# Mutating an antibody Fv against a DjlA N-terminal domain protein

The target is a co-chaperone DjlA N-terminal domain-containing protein, possibly just one domain of it. The antibody's site spans several helices and neighbouring loops.

Target sequence: MQLSATDALVHVMVMAAVSDKDVTDREMDRFAALISRWPVFENFDIGRLPEVASSCVETVNKAGLDALLDQIAQTLEPRLQETAYAIAVEIATVDLTLNQEELRMLEMIRDAFSIDRLTTAAIETSARIRHRRL

Starting Fv: VH: QVQLVQSGAEMKKPGASVKVSCKASGYISPRNYIHWVRQAPGQGLEWMGWINPKKGYTNYAQKFQDWVTMTRDTSINTAYMELRLRSDDTAVYYCARLMDDPDYSALEDWGQGTLVTVSS VL: DIQMTQSPSFLSASVGDRVTITCRASQGIGKNLAWYQQKPGKAPKLLIYAASSLGRGVPSRFGGSGSGTEFTLTISSLQPEDFATYYCQQNYDTPYTFGPGTKVEIK

A model of the two together, with the target as the first chain:
Amino acid sequence: MQLSATDALVHVMVMAAVSDKDVTDREMDRFAALISRWPVFENFDIGRLPEVASSCVETVNKAGLDALLDQIAQTLEPRLQETAYAIAVEIATVDLTLNQEELRMLEMIRDAFSIDRLTTAAIETSARIRHRRL
Amino acid sequence: QVQLVQSGAEMKKPGASVKVSCKASGYISPRNYIHWVRQAPGQGLEWMGWINPKKGYTNYAQKFQDWVTMTRDTSINTAYMELRLRSDDTAVYYCARLMDDPDYSALEDWGQGTLVTVSS
Amino acid sequence: DIQMTQSPSFLSASVGDRVTITCRASQGIGKNLAWYQQKPGKAPKLLIYAASSLGRGVPSRFGGSGSGTEFTLTISSLQPEDFATYYCQQNYDTPYTFGPGTKVEIK
């Protein structure tokens, strides 16, 4: 039952993208792109992504979001909780402005983690600026 | 400059429990997780787990999952490690504090160690 | 779990010698490796973090290098106070496993 750090980060990614359904092919492509670019995933085997994403969905279905967040919070030390939040924000803002479900999800993640409020605000602002469309 | 002071040596029988305390003499931030590491006589270091001082979340090595409970009392800056003892649990038990640097996870400050002797 | 190994298990060297200790991880851990020194009867002391960064108050004769799966601790000129056991530890993923240790004795 114990997650690796990078599996926990993938769980955050999936949780941020999926409200109550299976992961779509488009979502899987977005996950793969993020994993390929971000240094924290340097040692993550991309071939495992479907397995880890499926495990995340199964955990949510069987035990709920709060249980998943507790498991993630037990896995990630502080430096990675900041990265996890950055991942969640990145996934939530890539294609859409934040809706109420996404805002609630981000709040749940913040509440489970020990991240300074200034840091979470900086993460959110940076993502909005980088994903601005003209 | 945080000093970690641990409770004194204990002698116990198999099946008993021991609760080792680790008191910090300075400020402990939410990022200063407390780790527990043990060392059997003549042996190497073995990581047991950590506790998040703010939220109380714990991470235990699988070997200890059903045997150890880590807690804290933030009002007195004290972490606790409680272990249900087996005959092979004789060791020095250390607490250690994660360094303050946000980007790194090394154990900077260590307690003096607590010898727990298990004899039948 | 990530297994850590060290070589040699034991070495004997003279004051002034250059000493090299190797640590290997069973999978890639980036630079998430620390080195500790432990003298008999004492708690471990942090020497190196992030594979190559010196801990607080650590003499410059200590150096660390490596990334991925292979790491090295070097003592450029061994001093009498460097008689100790040296442990590597990965902090990439829990459990944060230690290597088995390298005991350094002065001839």

Heavy and light chain residues carry the prefixes H: and L:, and unprefixed residues belong to the target. Numbering runs sequentially along each chain. All structures and changes in binding here come from computation, with nothing measured.

In the starting model, H:R31 and H:Y33 sit against P78, H:W50, H:Y57 and H:N59 gather around Q74, and CDR-H3 and the light chain meet E77 and R79.

## Design 1: H:R31K

H:R31K is predicted to be harmless, ranking about level with the start. In CDR-H1, the arginine rests against P78 and forms a salt bridge with E82, and lysine does the same. Either long, positive side chain seems to serve. With nothing gained, the start remains the running best.

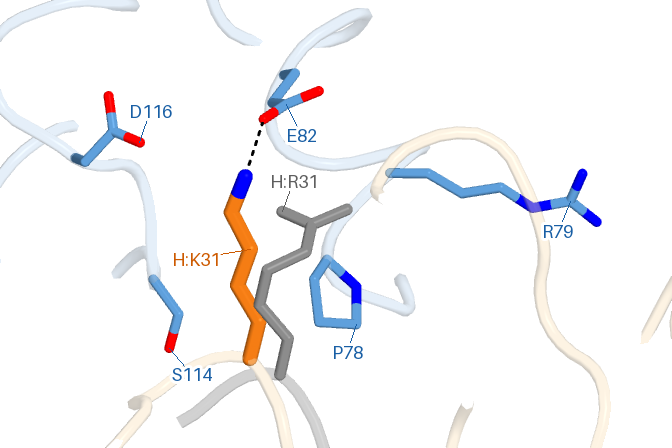
H:R31K near P78 and E82, with the old side chain in gray, the new one in orange and target residues in blue. Dashes in these pictures mark polar contacts in a single prediction; only those that persist from model to model count as bonds in the text.

## Design 2: H:Y33E

The prediction for H:Y33E is very harmful, and it is dropped. This CDR-H1 tyrosine lies against E77 and P78 and hydrogen bonds to Q81. The mutant has no reliable pose, so its contacts are unknown. Plausibly, losing the ring removes useful packing while the new carboxylate repels E77.

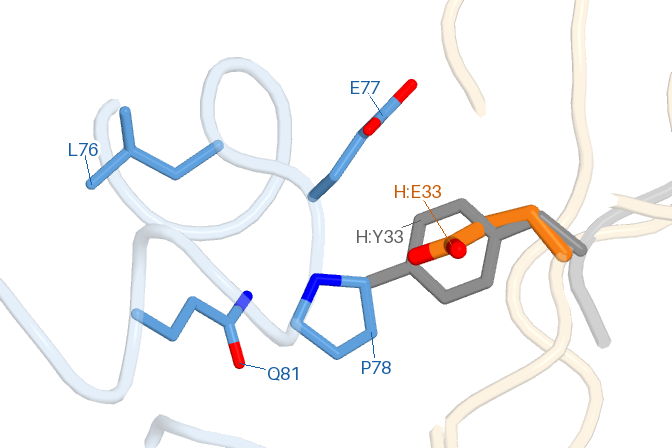
H:Y33E with target residues L76, E77, P78 and Q81.

## Design 3: H:R31Y

H:R31Y is predicted to be harmful and is not kept. Tyrosine settles against S114, giving up the P78 contact and the E82 salt bridge. H:Y33 gains a hydrogen bond to the L76 backbone, apparently too little to replace the charge pair.

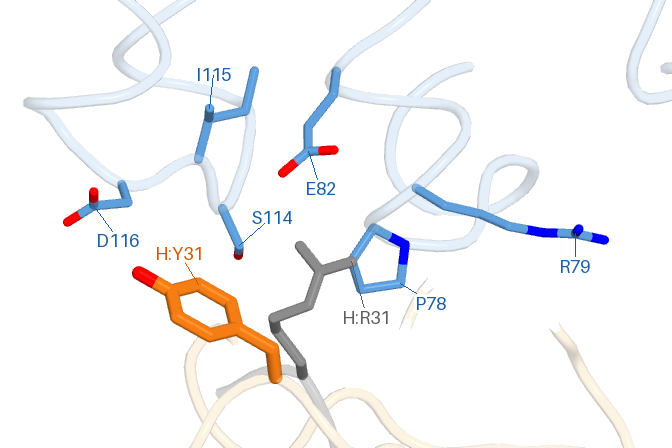
H:R31Y shown with P78, E82 and S114.

## Design 4: H:Y57R

In CDR-H2, H:Y57R comes out as harmful in the prediction, so tyrosine stays. It hydrogen bonds to D70 and lies across D70, A73 and Q74. Arginine makes a salt bridge with D70 and a hydrogen bond to the A112 backbone, but retains only the A73 packing. A flat ring covering this helix seems to be worth more than the added charge pair.

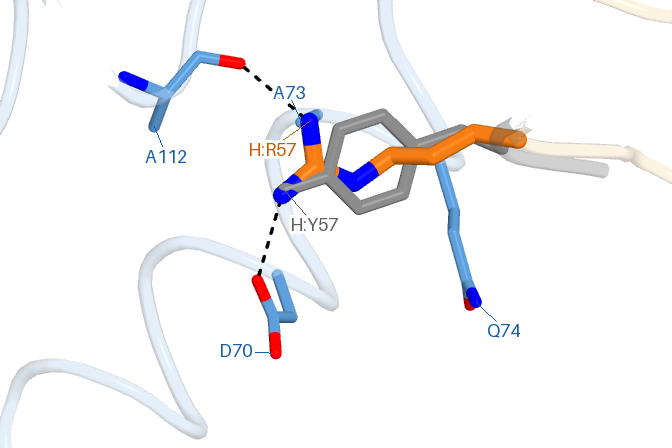
H:Y57R beside D70, A73, Q74 and A112.

## Design 5: H:R31D

H:R31D is predicted to be severely harmful and is discarded. The complex cannot be modelled with confidence. Aspartate is much shorter than the arginine that reached P78 and E82, and its negative charge probably turns attraction to E82 into repulsion.

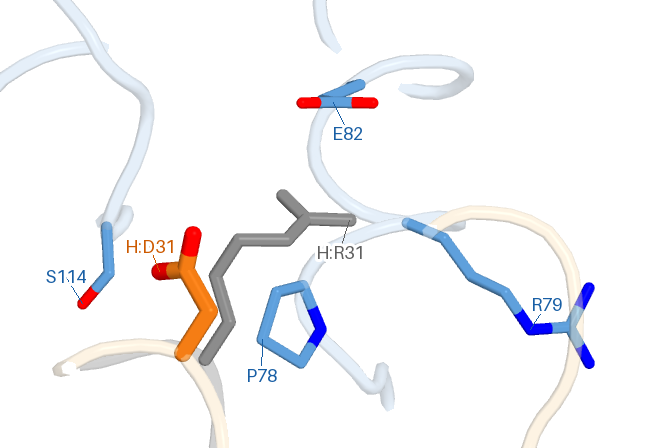
H:R31D with P78, R79, E82 and S114.

## Design 6: L:Y96V

L:Y96V looks harmless, with predicted binding about unchanged. The CDR-L3 tyrosine touches E77 and hydrogen bonds to it, whereas valine makes no lasting target contact. Hydrogen bonds appear from H:Y33 to the L76 backbone and from the H:Y60 backbone to Q2. Either these compensate or the tyrosine's bond contributes little. The running best is unchanged.

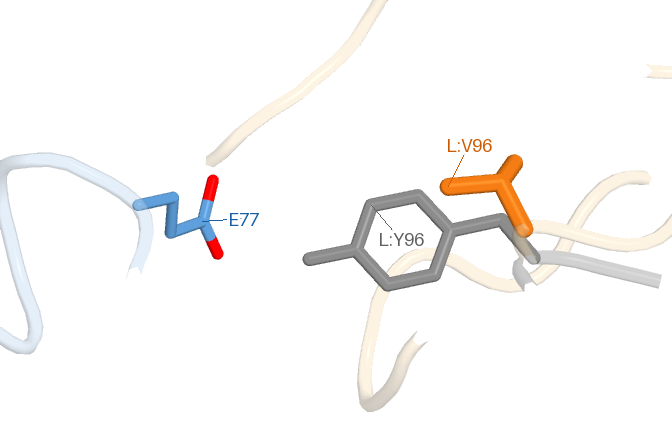
L:Y96V next to target E77.

## Design 7: H:R31P

A strongly harmful effect is predicted for H:R31P, which is set aside. Proline holds no steady contact with the target, so the P78 packing and E82 salt bridge both go. It also restricts the backbone and may distort CDR-H1, which could explain why it fares worse than tyrosine.

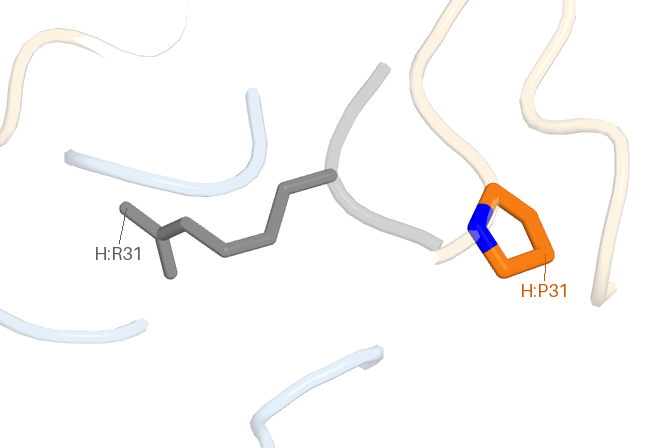
H:R31P, with the old binder laid onto the new pose.

## Design 8: H:T58G

H:T58G is predicted to be harmful, and threonine is retained. Both residues only graze Q74, so the contacts do not explain the loss. One possibility is that glycine loosens the CDR-H2 backbone between H:Y57 and H:N59.

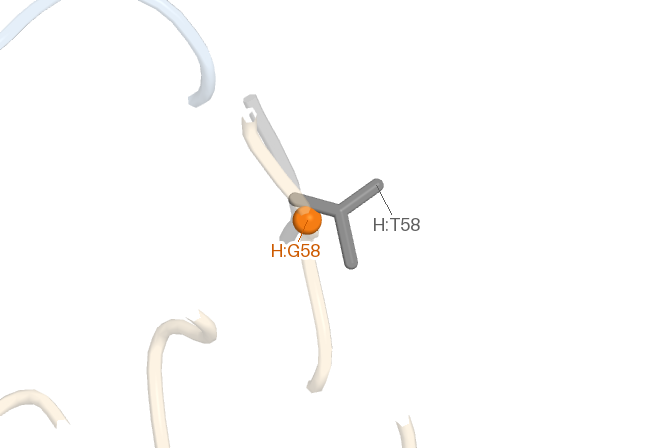
Close-up of H:T58G.

## Design 9: H:N59D

H:N59D is computed to be very harmful and goes no further. The CDR-H2 asparagine hydrogen bonds to Q2 and the Q74 backbone, while the mutant yields no trustworthy pose. Aspartate has nearly the same shape, but it adds a negative charge and its side chain cannot donate hydrogen bonds. Either difference could be responsible.

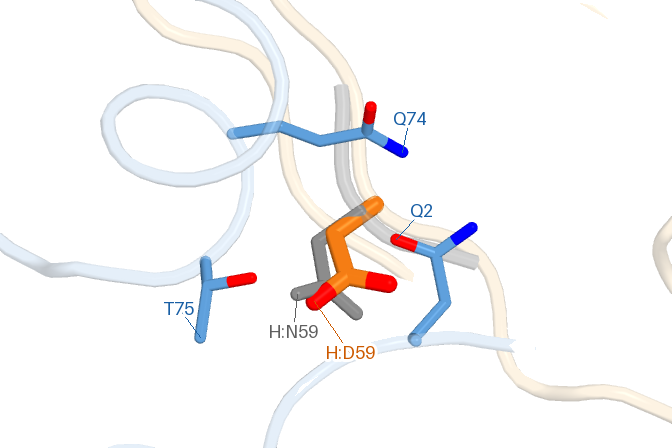
H:N59D with Q2, Q74 and T75.

## Design 10: H:R31E

H:R31E is predicted to be highly harmful, leaving the start as the running best. Glutamate still reaches P78, but the E82 salt bridge is gone. Elsewhere, H:Y57 loses its packing against D70 and H:Y33 gains a hydrogen bond to the L76 backbone. Since lysine is tolerated and glutamate is not, though both touch P78, charge is the likely difference.

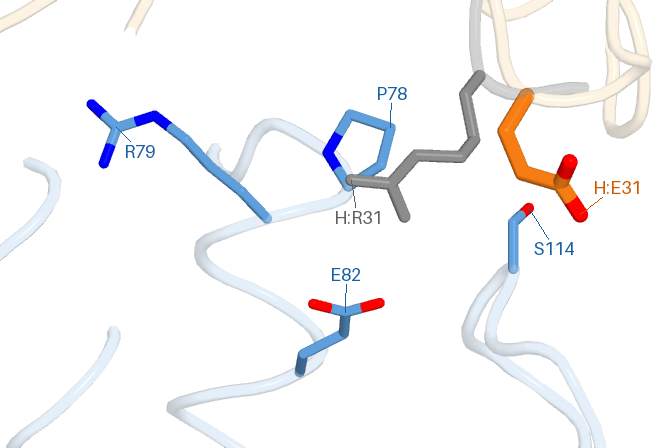
H:R31E alongside P78, R79, E82 and S114.

## Design 11: L:G28N

In CDR-L1, L:G28N is predicted to be harmless, with no real gain, and is not carried forward. Glycine only brushes N43, while asparagine rests against it and forms a hydrogen bond. The H:Y60 backbone also picks up a bond to Q2. Such polar contacts may only repay the cost of displacing water.

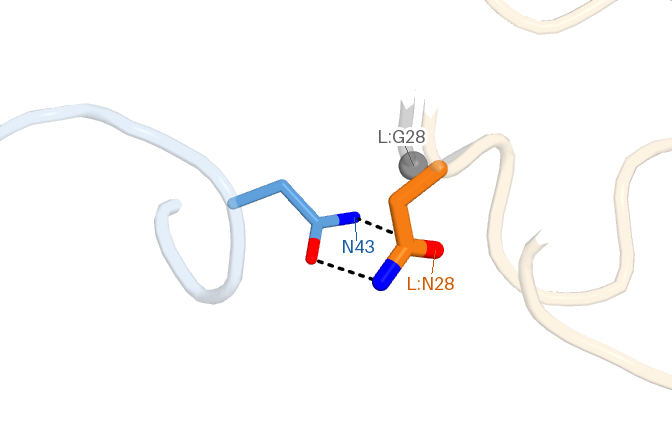
L:G28N beside target N43.

## Design 12: L:Y96L

The prediction for L:Y96L is harmless, about even with the running best, which stays as it is. Leucine loses the tyrosine's E77 contacts and forms no stable ones of its own, while H:L98 comes to rest against P78. As with valine, the hydrogen bond to E77 appears dispensable.

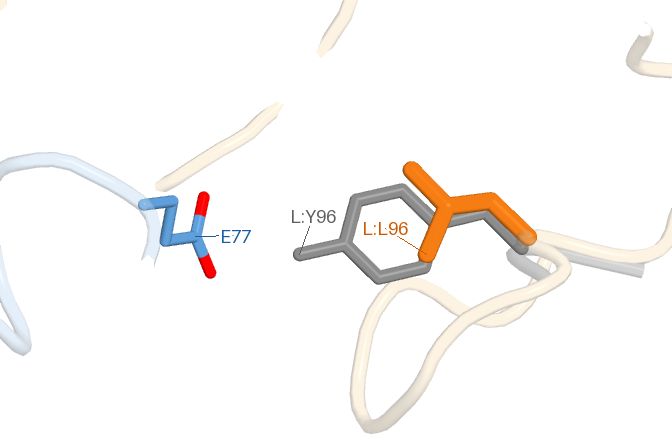
L:Y96L shown with E77.

## Design 13: H:N52Q

H:N52Q is predicted to be helpful and becomes the running best. In CDR-H2, asparagine scarcely reaches S114, whereas glutamine hydrogen bonds to S114 and the A112 backbone. Nearby, the H:P30 backbone gains a bond to S114 and H:K54 bonds to the backbones of R110 and D111, although H:K55 loses its bond to the D111 backbone. The extra methylene probably brings the amide within range of this helix end and helps its neighbours engage.

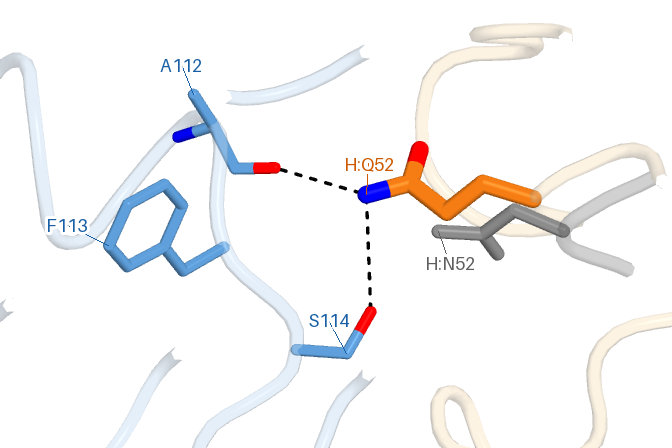
H:N52Q with A112, F113 and S114.

## Design 14: L:Y96W

Added on top of H:N52Q, L:Y96W is predicted to be helpful and is kept. Tryptophan gives up the tyrosine's hydrogen bond to E77 and only skims that residue. The backbone of H:D103 gains a hydrogen bond to R79, while L:T94 loses its bond to Q2. The direct contacts do not explain the gain. Because valine and leucine bring no improvement, the larger ring may act by repositioning CDR-H3, though those mutations were tried without H:N52Q.

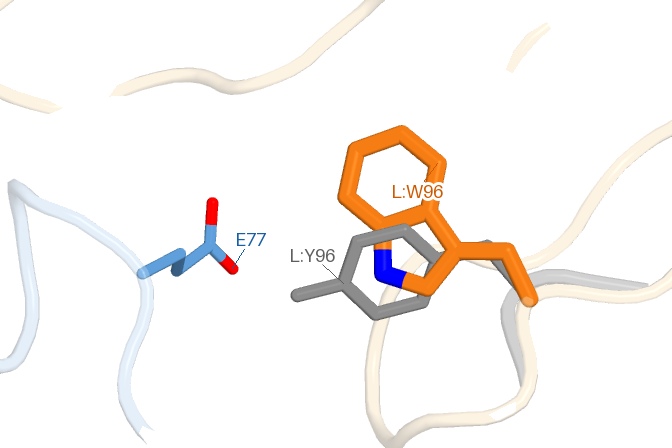
L:Y96W near target E77.

## The overall best design

The best design carries H:N52Q/L:Y96W. It is predicted to bind better than the start, and its interface is modelled with confidence.

Final Fv: VH: QVQLVQSGAEMKKPGASVKVSCKASGYISPRNYIHWVRQAPGQGLEWMGWIQPKKGYTNYAQKFQDWVTMTRDTSINTAYMELRLRSDDTAVYYCARLMDDPDYSALEDWGQGTLVTVSS VL: DIQMTQSPSFLSASVGDRVTITCRASQGIGKNLAWYQQKPGKAPKLLIYAASSLGRGVPSRFGGSGSGTEFTLTISSLQPEDFATYYCQQNYDTPWTFGPGTKVEIK

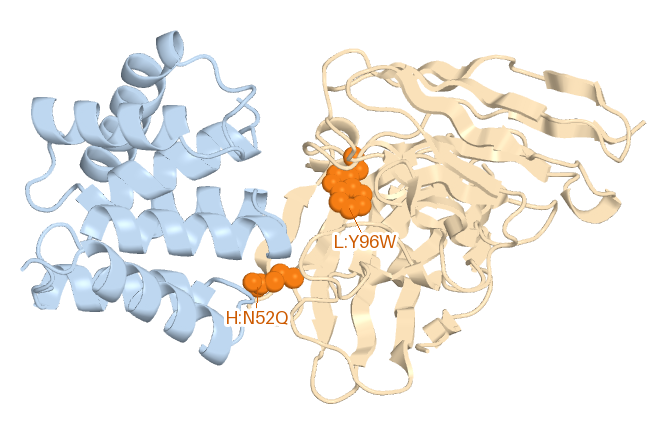
The whole final complex, with the target in pale blue, the binder in pale orange and the H:N52Q/L:Y96W side chains as orange spheres.

## What this target wants from a binder

The predictions favor a long, positive side chain at H:31 to pair with E82, tyrosine at H:33 against P78, and tyrosine at H:57 along the helix from D70 to Q74. They also favor neutral amides in CDR-H2: asparagine at H:59 for the Q74 backbone, and glutamine at H:52 to reach A112 and S114. Tryptophan does best at L:96, at least alongside H:Q52, and a bond from that position to E77 appears optional.

In the final model, H:W50 also covers T75 through E77, and H:D103, H:S105, L:N32 and L:N91 hold R79, though no mutation tests those positions.

The predictions argue most strongly against acidic residues at H:31, H:33 and H:59, and against proline at H:31. They also disfavor tyrosine at H:31, arginine at H:57 and glycine at H:58. A new polar contact does not by itself ensure better predicted binding, as H:Y57R and L:G28N show.